# Nanobody substitutions against MobC

The target was the bacterial relaxasome subunit MobC.

Target sequence: MARSIDQQIATAQAKLARLKERQKASETRRKIIVGSVVISNALKEPEKARALAVLLRRVVTREVDQKELVGLMAELDEAAGKASGADRS

Starting nanobody, numbered sequentially along the chain: EVQLVESGGGLVQPGGSLRLSCAASGFLISFNYMSWVRQAPGKGLEWIGRIGSKDNTNYNPSLQSLVTISRDNSKNTLYLQMNSLRAEDTATYYCAREDYPGGSTYDYWGQGTTVTVSS

Modelled complex:
């Protein structure tokens, strides 16, 4: 039984949709991996912790994202303070 | 749009106490370091103190026995409690967002609220 041209088009479109979903999932996983490594590394090195905290305060402008990151900012500030010897007055 | 609005200023007698408020919008005060700064008539700016991560505070040593900075993150509001006020505490009081954590530069300021200490 030969497929109609319409059936062939639908099959190709479904395959394309599945491939696009896989691509999106792969891109998301890559961001998670990089983010996890950057954060872990920064928390171990005071100078990197300070640099990341400065970057995030400059570029994270949406309040929803800021709320999500409040805990991380506190951790980064603490890690950064160990090298600098504390905040200025 | 980032906005800072101070309130609670007014006339107070020497020895009195006053609590100033700073309502913030457009950003979360819990994400930032915030400072109080004042300017007496004809004088320069004087830093009072700051509040940052986990409510860690730092104060101008000359003022630390007289002031307390706090915040209510659910209201996105910063507070300055002042006690034992004297005539020399007469000033316009500003809240400001620190450009750098622990730095001495600020990217946003409020309009200020005026405190007058007079008998």
């Amino acid at each position: 039984m030969a497929r109609s041209i319409d059936q062939q088009i639908a099959t190709a479109q479904a395959k394309l949709a599945r491939l696009k979903e896989r691509q999106k999932a792969s891109e998301t996983r890559r961001k998670i991996i990089v983010g996890s490594v950057v954060i872990s590394n920064a928390l171990k090195e005071p100078e990197k912790a300070r640099a990341l905290a400065v970057l995030l305060r400059r570029v994270v402008t949406r309040e929803v994202d800021q709320k999500e990151l409040v805990g991380l900012m506190a951790e980064l500030d603490e890690a950064a303070g160990k090298a600098s010897g504390a905040d200025r007055s | 749009e980032v906005q800072l609005v101070e309130s609670g200023g007014g006339l107070v007698q020497p020895g009195g106490s006053l609590r100033l408020s700073c309502a913030a919008s457009g950003f979360l005060i819990s994400f930032n370091y915030m400072s109080w700064v004042r300017q007496a008539p004809g004088k320069g700016l004087e830093w009072i103190g700051r509040i940052g991560s986990k409510d860690n505070t730092n104060y101008n040593p000359s003022l630390q026995s007289l002031v307390t900075i706090s915040r209510d993150n659910s209201k996105n509001t910063l507070y300055l409690q002042m006690n034992s006020l004297r005539a020399e505490d007469t000033a316009t009081y500003y809240c400001a967002r620190e450009d750098y954590p622990g730095g001495s530069t600020y990217d946003y300021w409020g309009q200020g609220t005026t405190v007058t200490v007079s008998s």

Every structure and effect here was judged by computational prediction, with nothing measured in a lab.

## Step 1: p.Phe31Asn, p.Gly103Asn

With asparagine at CDR1 position 31 and CDR3 position 103, the variant scored far below the parent sequence and was dropped. Binder Phe31 had rested against target Leu56, Arg57, Val60, Gln66 and Met73, while Gly103 only grazed target Arg88. The variant could not be placed reliably. A small polar amide probably suited that largely hydrophobic patch poorly, although neither substitution was tested alone.

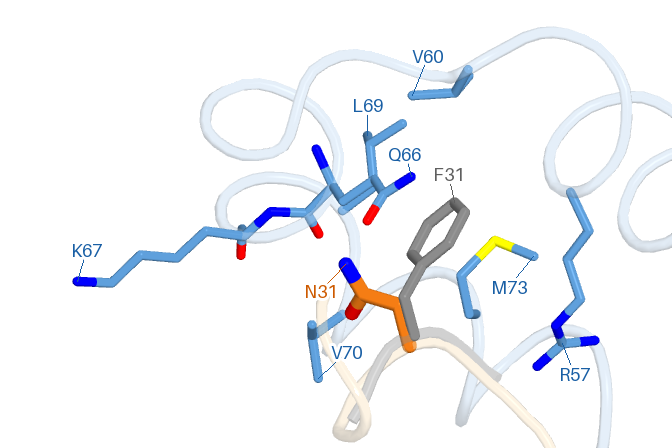
Close-up of p.Phe31Asn laid onto the parent's pose, with the old side chain gray, the new one orange and target residues, including Arg57, Val60 and Met73, blue. Throughout, dashed lines are the polar contacts of just the one model drawn; the discussion ignores those that don't recur across predictions.

## Step 2: p.Leu28Val, p.Phe31Asn, p.Tyr33Arg, p.Tyr100Gly

These CDR1 and CDR3 substitutions were predicted to diminish binding greatly and were discarded. Binder Leu28 had lain against target Glu63, Gln66 and Lys67, Tyr33 against target Arg57 and Asp77, and Tyr100 against target Arg50 and Val54. No dependable complex emerged. Removing three aromatic rings, including binder Phe31, plausibly stripped away much of the surface that met the target's helices.

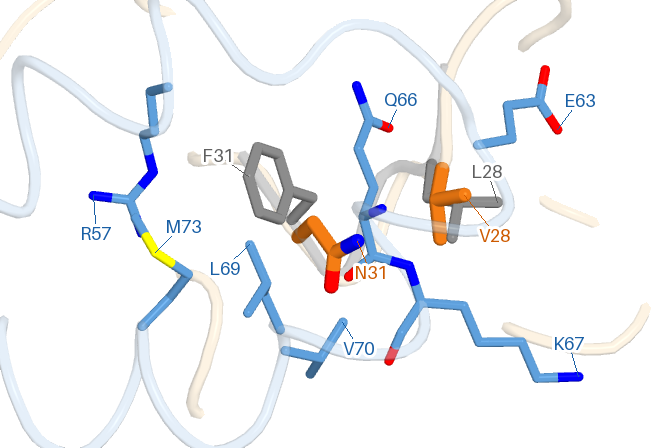
The p.Phe31Asn and p.Leu28Val substitutions on the parent's pose, near target Glu63, Gln66 and Met73.

## Step 3: p.Ser30Arg, p.Phe31Ile, p.Gly102Ser, p.Gly103Ser

Changing two neighbors each in CDR1 and CDR3 was expected to hurt severely, so the parent sequence stayed. Binder Ser30 had sat against target Val70, and both glycines had skimmed target Arg88. The new arrangement was uncertain. Isoleucine kept binder position 31 hydrophobic, but its branched shape, the bulky arginine or a less flexible CDR3 could each have been responsible.

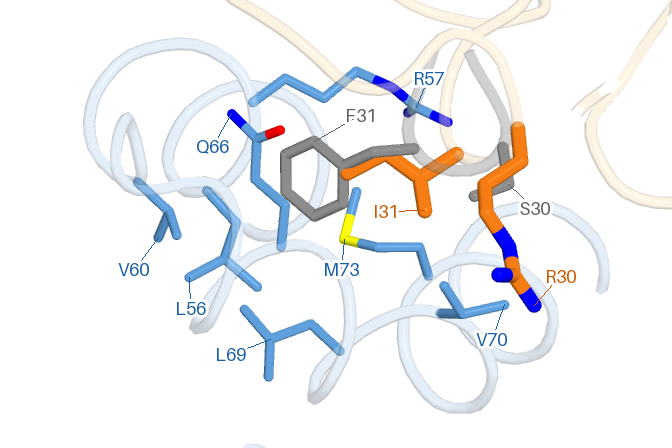
The p.Phe31Ile and p.Ser30Arg substitutions beside target Leu56, Val70 and Met73.

## Step 4: p.Gly26His, p.Ser53Tyr, p.Asn58Tyr, p.Gly102Trp

Rings introduced across all three CDRs scored far below the parent sequence and were not kept. Binder Gly26 had made a backbone hydrogen bond to target Glu63, and Ser53 had met target Ala74 and hydrogen-bonded to target Asp77. Binder Asn58 and Gly102 had made little or no contact. Crowding at the small residues was possible, but there was no trustworthy pose to check.

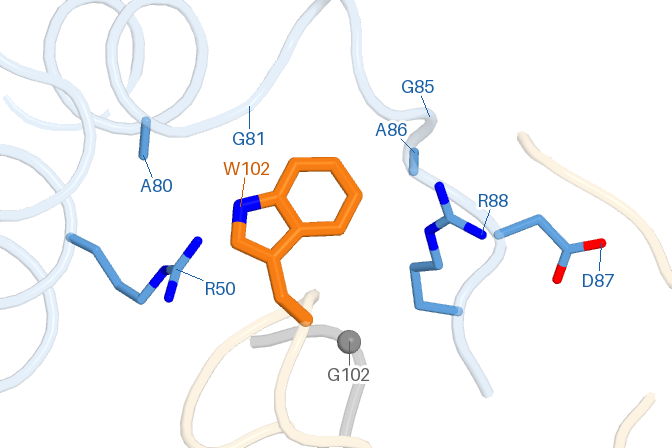
The p.Gly102Trp substitution with target Arg50, Asp87 and Arg88.

## Step 5: p.Gly102Asp

Aspartate at CDR3 position 102 scored above the parent sequence and was carried forward. Where glycine had brushed target Arg88, aspartate brushed both target Lys82 and Arg88. Binder Tyr33 and Arg50 gained contact with target Lys82, the latter despite their like charges, while binder Tyr33 left target Arg57 and binder Tyr100 left target Val54. A negative charge may have suited the basic residues of the target's C-terminal tail, though such light contacts did not settle the cause.

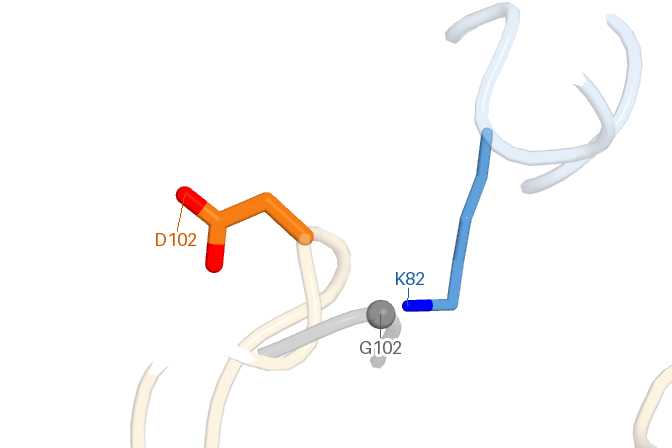
The p.Gly102Asp substitution near target Lys82.

## Step 6: p.Ser53Leu, p.Lys54Ser

This CDR2 pair was predicted to diminish binding sharply and was rejected. Both original residues had touched target Ala74, and binder Ser53 had also hydrogen-bonded to target Asp77. The variant found no convincing placement. Leucine, larger and lacking a hydroxyl, was probably a poor neighbor for that carboxylate, although losing the lysine could also have mattered.

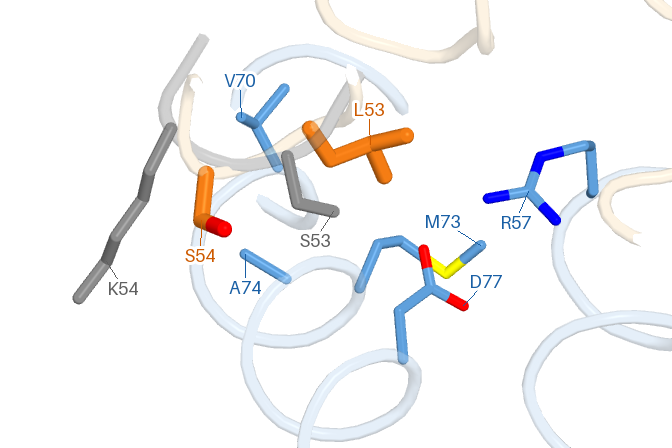
The p.Ser53Leu and p.Lys54Ser substitutions by target Ala74 and Asp77.

## Step 7: p.Gly103Phe

Phenylalanine at CDR3 position 103 scored below the parent sequence, which was retained. The glycine's backbone had by now formed a hydrogen bond to target Arg88, whereas the phenylalanine found no lasting partner. Binder Glu98 and Arg50 both lost hold of target Lys82. These losses apparently outweighed gains that included a salt bridge from binder Asp102 to target Arg50.

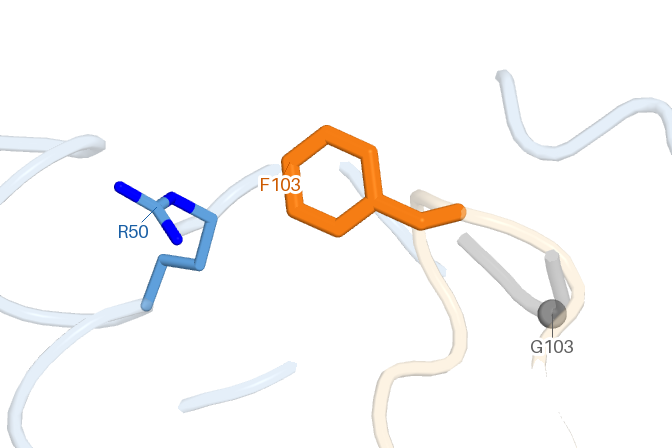
The p.Gly103Phe substitution and target Arg50, with the parent laid onto the new pose.

## Step 8: p.Asn32Asp, p.Tyr33Phe, p.Glu98Gly, p.Asp99Ser

Together, these CDR1 and CDR3 substitutions were expected to hurt, and none was kept. In a shifted pose, binder Asp32 formed a salt bridge with target Arg57, and the ring at position 33 moved from target Lys82 to target Arg57 and Asp77. However, the salt bridges from binder Glu98 to target Lys82 and binder Asp99 to target Arg58 disappeared. The new charge pair may not have made up for them.

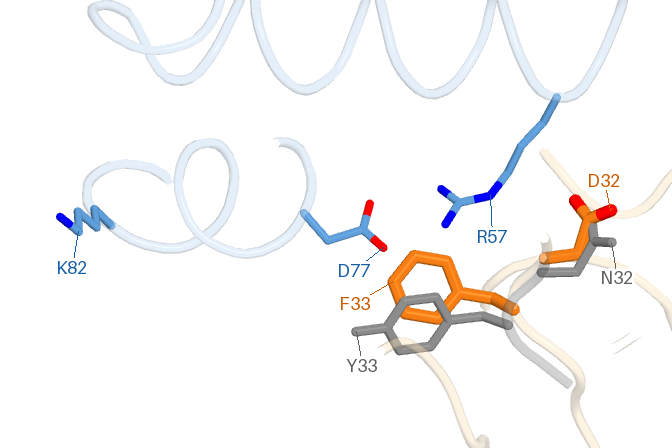
The p.Tyr33Phe and p.Asn32Asp substitutions among target Arg57, Asp77 and Lys82.

## Step 9: p.Asn32Phe, p.Asn56Arg

Phenylalanine in CDR1 and arginine in CDR2 were predicted to boost binding, and both joined the parent sequence. Binder Phe32 lay against target Arg57, which asparagine had scarcely reached. Binder Arg56 gave up the asparagine's hydrogen bond to the target Ala83 backbone and had no stable partner. Binder Tyr33 gained target Asp77, and Tyr100 regained target Val54. A broad ring against arginine was a plausible benefit, but the pair was never separated.

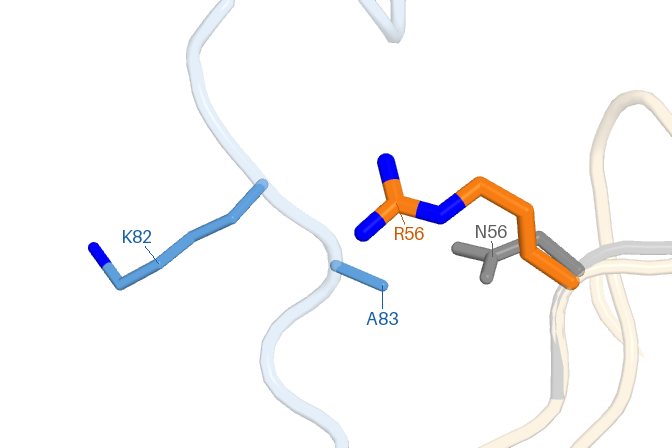
The p.Asn56Arg substitution near target Lys82 and Ala83.

## Step 10: p.Gly103Phe

On the updated parent sequence, phenylalanine at position 103 scored about level and was not adopted. Neither residue held a persistent target contact, although binder Asp102 again gained a salt bridge to target Arg50. Unlike in step 7, the glycine had no hydrogen bond to lose, which may explain why replacing it was tolerated.

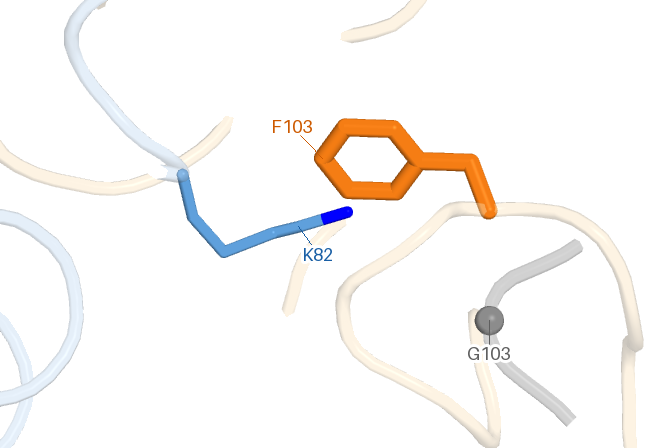
The p.Gly103Phe substitution and target Lys82, with the parent superimposed on the new pose.

## Step 11: p.Asn58Lys, p.Pro101Ala

Lysine in CDR2 with alanine in CDR3 left predicted binding essentially unchanged, and the parent sequence stood. Binder Asn58 had made glancing contact with target Ala83, Gly85 and Ala86, and lysine met target Ser84 and Gly85 just as faintly. Binder position 101 traded target Val54 for target Lys82, seemingly an even exchange.

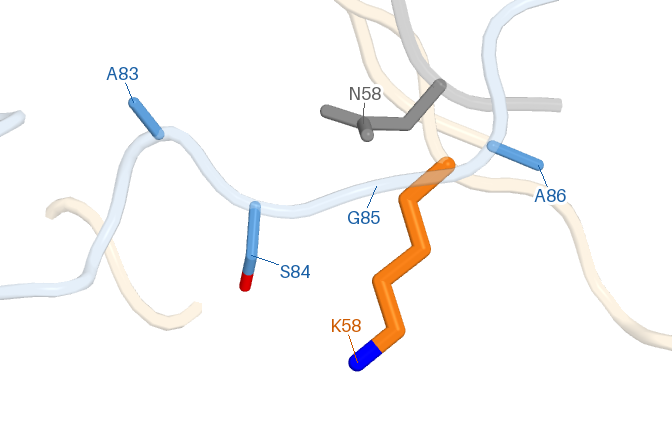
The p.Asn58Lys substitution alongside target Ala83 through Ala86.

## Step 12: p.Lys54Arg, p.Glu98Asp, p.Pro101Ala, p.Gly103Phe

This set of CDR2 and CDR3 substitutions was expected to help and became the new parent sequence. Binder Arg54 preserved the lysine's contact with target Ala74 and salt bridge to target Glu78, while binder position 98 remained unengaged. Binder Ala101 kept target Val54 and added a backbone hydrogen bond to target Arg50.

Where glycine had lacked a partner, binder Phe103 now nestled against target Lys82, Gly85 and Asp87. Binder Tyr33 also reached target Gly85 and hydrogen-bonded to the target Ala83 backbone. The accompanying substitutions may have let CDR3 present the ring to the tail, but this step alone could not assign credit.

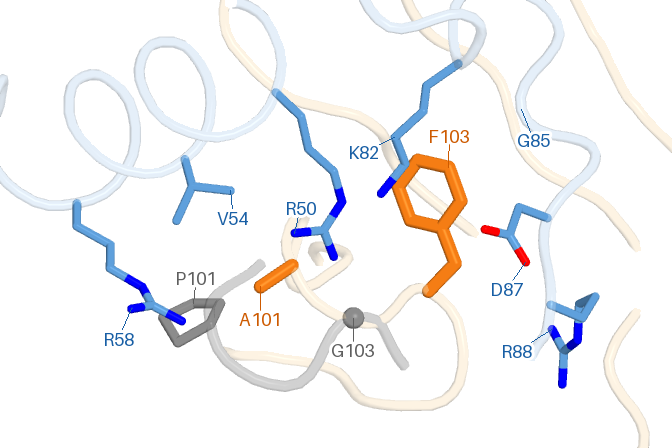
The p.Pro101Ala and p.Gly103Phe substitutions with target Arg50, Val54, Lys82, Gly85 and Asp87.

## Step 13: p.Phe103Gly

Returning position 103 to glycine scored below the parent sequence, so phenylalanine stayed. The ring's contacts vanished, binder Tyr33 lost target Ala83 and Gly85, and binder Arg50 also lost target Gly85. A new contact between binder Tyr100 and target Asp87 did not compensate. This reversal isolated a contribution from Phe103 in this background, perhaps through holding the tail against other binder residues.

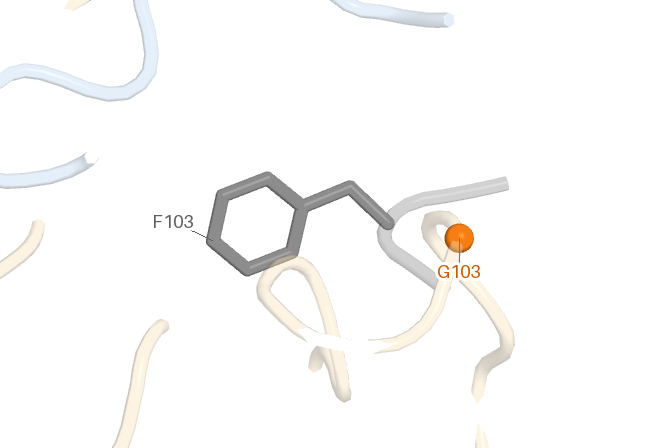
The p.Phe103Gly substitution, with the parent laid onto the new pose.

## Step 14: p.Gly26Asn, p.Phe32Ser, p.Ser104Asn, p.Tyr106Asp

Polar replacements at these CDR1 and CDR3 sites were predicted to diminish binding greatly and were set aside. Binder position 26 kept its backbone hydrogen bond to target Glu63, and positions 104 and 106 remained peripheral. Binder Ser32 hardly reached target Arg57, the pose moved, and binder Tyr33 lost its hydrogen bonds to the backbone of target Lys82 and Ala83. Removal of the ring at position 32 was a plausible but unproven cause.

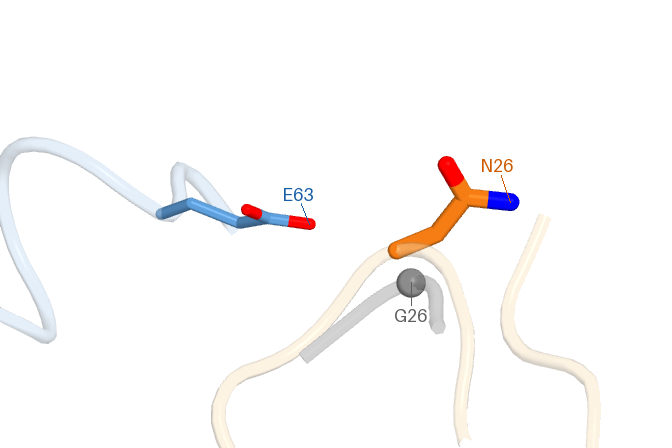
The p.Gly26Asn substitution next to target Glu63.

## Step 15: p.Gly26Asn, p.Tyr33Asn, p.Arg56Glu, p.Asn58Gly

The variant with these CDR1 and CDR2 substitutions scored far below the parent sequence and was dropped. Binder Tyr33 had spanned helix and tail, hydrogen-bonding to target Asp77 and the backbone of target Lys82 and Ala83, whereas the shorter asparagine made only faint contacts. Binder Arg56 had by now paired with target Glu78, and glutamate lost that salt bridge. Binder Gly58 surrendered most of the contact with target Gly85 and Ala86. Position 26 again kept its backbone bond, so the other three seemed likelier causes.

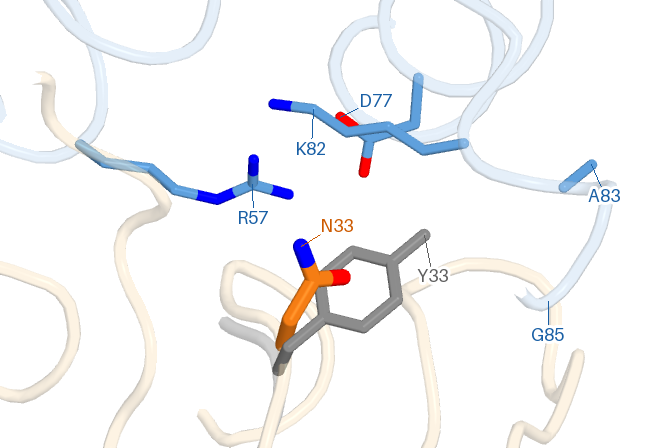
The p.Tyr33Asn substitution among target Arg57, Asp77, Lys82, Ala83 and Gly85.

## Step 16: p.Phe103Asn

Asparagine at position 103 was expected to hurt and was not retained. It only skirted target Asp87 and Arg88, and binder Tyr33 lost target Ala83 and Gly85. Binder Asp98 gained a salt bridge to target Arg88, but the small amide apparently offered the tail too little surface to rest on.

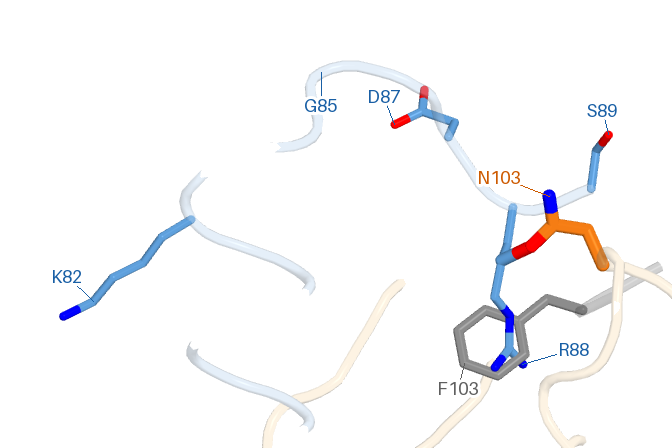
The p.Phe103Asn substitution near target Lys82, Gly85, Asp87 and Arg88.

## Step 17: p.Phe103Thr

With threonine at position 103, the design scored below the parent sequence, which remained in place. The short, branched side chain kept none of the ring's contacts. Binder Tyr33 also lost its hydrogen bonds to target Asp77, Lys82 and Ala83, again suggesting that the ring supported interactions beyond its own.

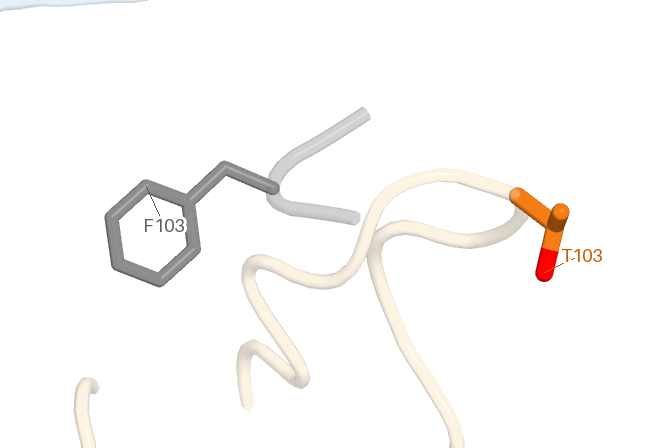
The p.Phe103Thr substitution, with the parent superimposed on the new pose.

## Step 18: p.Thr57Val, p.Phe103Leu

Valine in CDR2 with leucine in CDR3 was predicted to diminish binding, and neither was kept. Binder Thr57 had only brushed target Ser84, and neither new residue engaged the target consistently. Binder Tyr33 lost its hydrogen bonds to the tail backbone. Together with the other position 103 variants, this suggested that a flat ring mattered beyond hydrophobicity alone, although valine could have contributed.

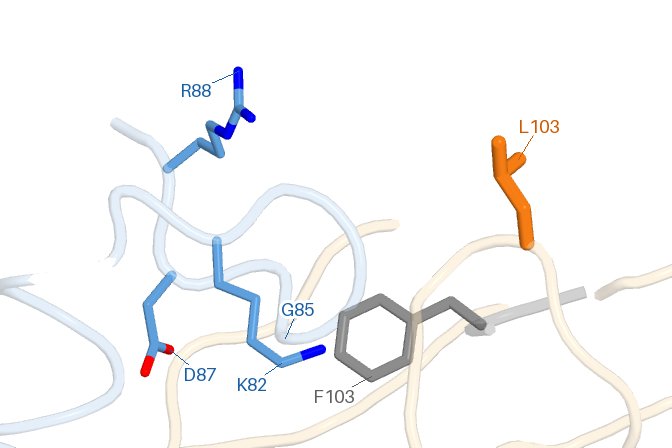
The p.Phe103Leu substitution beside target Lys82, Gly85, Asp87 and Arg88.

## Final design

The best design came from step 12 and scored far above the starting nanobody, with a confidently predicted interface. It carried p.Asn32Phe, p.Lys54Arg, p.Asn56Arg, p.Glu98Asp, p.Pro101Ala, p.Gly102Asp and p.Gly103Phe.

Final sequence: EVQLVESGGGLVQPGGSLRLSCAASGFLISFFYMSWVRQAPGKGLEWIGRIGSRDRTNYNPSLQSLVTISRDNSKNTLYLQMNSLRAEDTATYYCARDDYADFSTYDYWGQGTTVTVSS

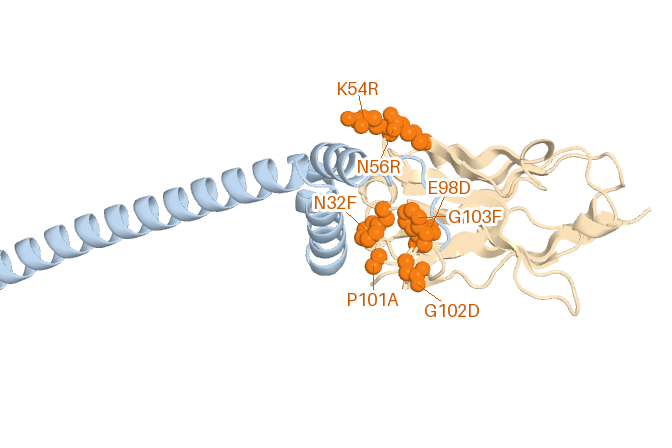
The whole final complex, with the target pale blue, the binder pale orange and side chains that differ from the start as orange spheres.

## What the predictions favored for MobC

Against the target's helices, the predictions favored large hydrophobic and aromatic side chains. Binder Phe31 covered the patch around target Leu56, Val60, Leu69 and Met73, Leu28 met target Glu63, Gln66 and Lys67, and Phe32 lay on target Arg57. Binder Tyr33 and Tyr100 combined ring contacts with hydrogen bonds to target Asp77 and the tail. A small hydroxyl residue at binder position 53 also served target Asp77.

Around this core, the favored design matched charges, with binder Arg54 and Arg56 facing target Glu78 and binder Asp99 facing target Arg58. Only Asp102 and Phe103 in the binder had benefits isolated by single substitutions, and Phe103 was expected to help only in the background where it reached the tail.

The predictions disfavored smaller, nonaromatic replacements for that engaged ring. They also disfavored combinations that removed the CDR1 rings, put bulk at binder position 53 or broke the salt bridges, although those trends rested on grouped substitutions.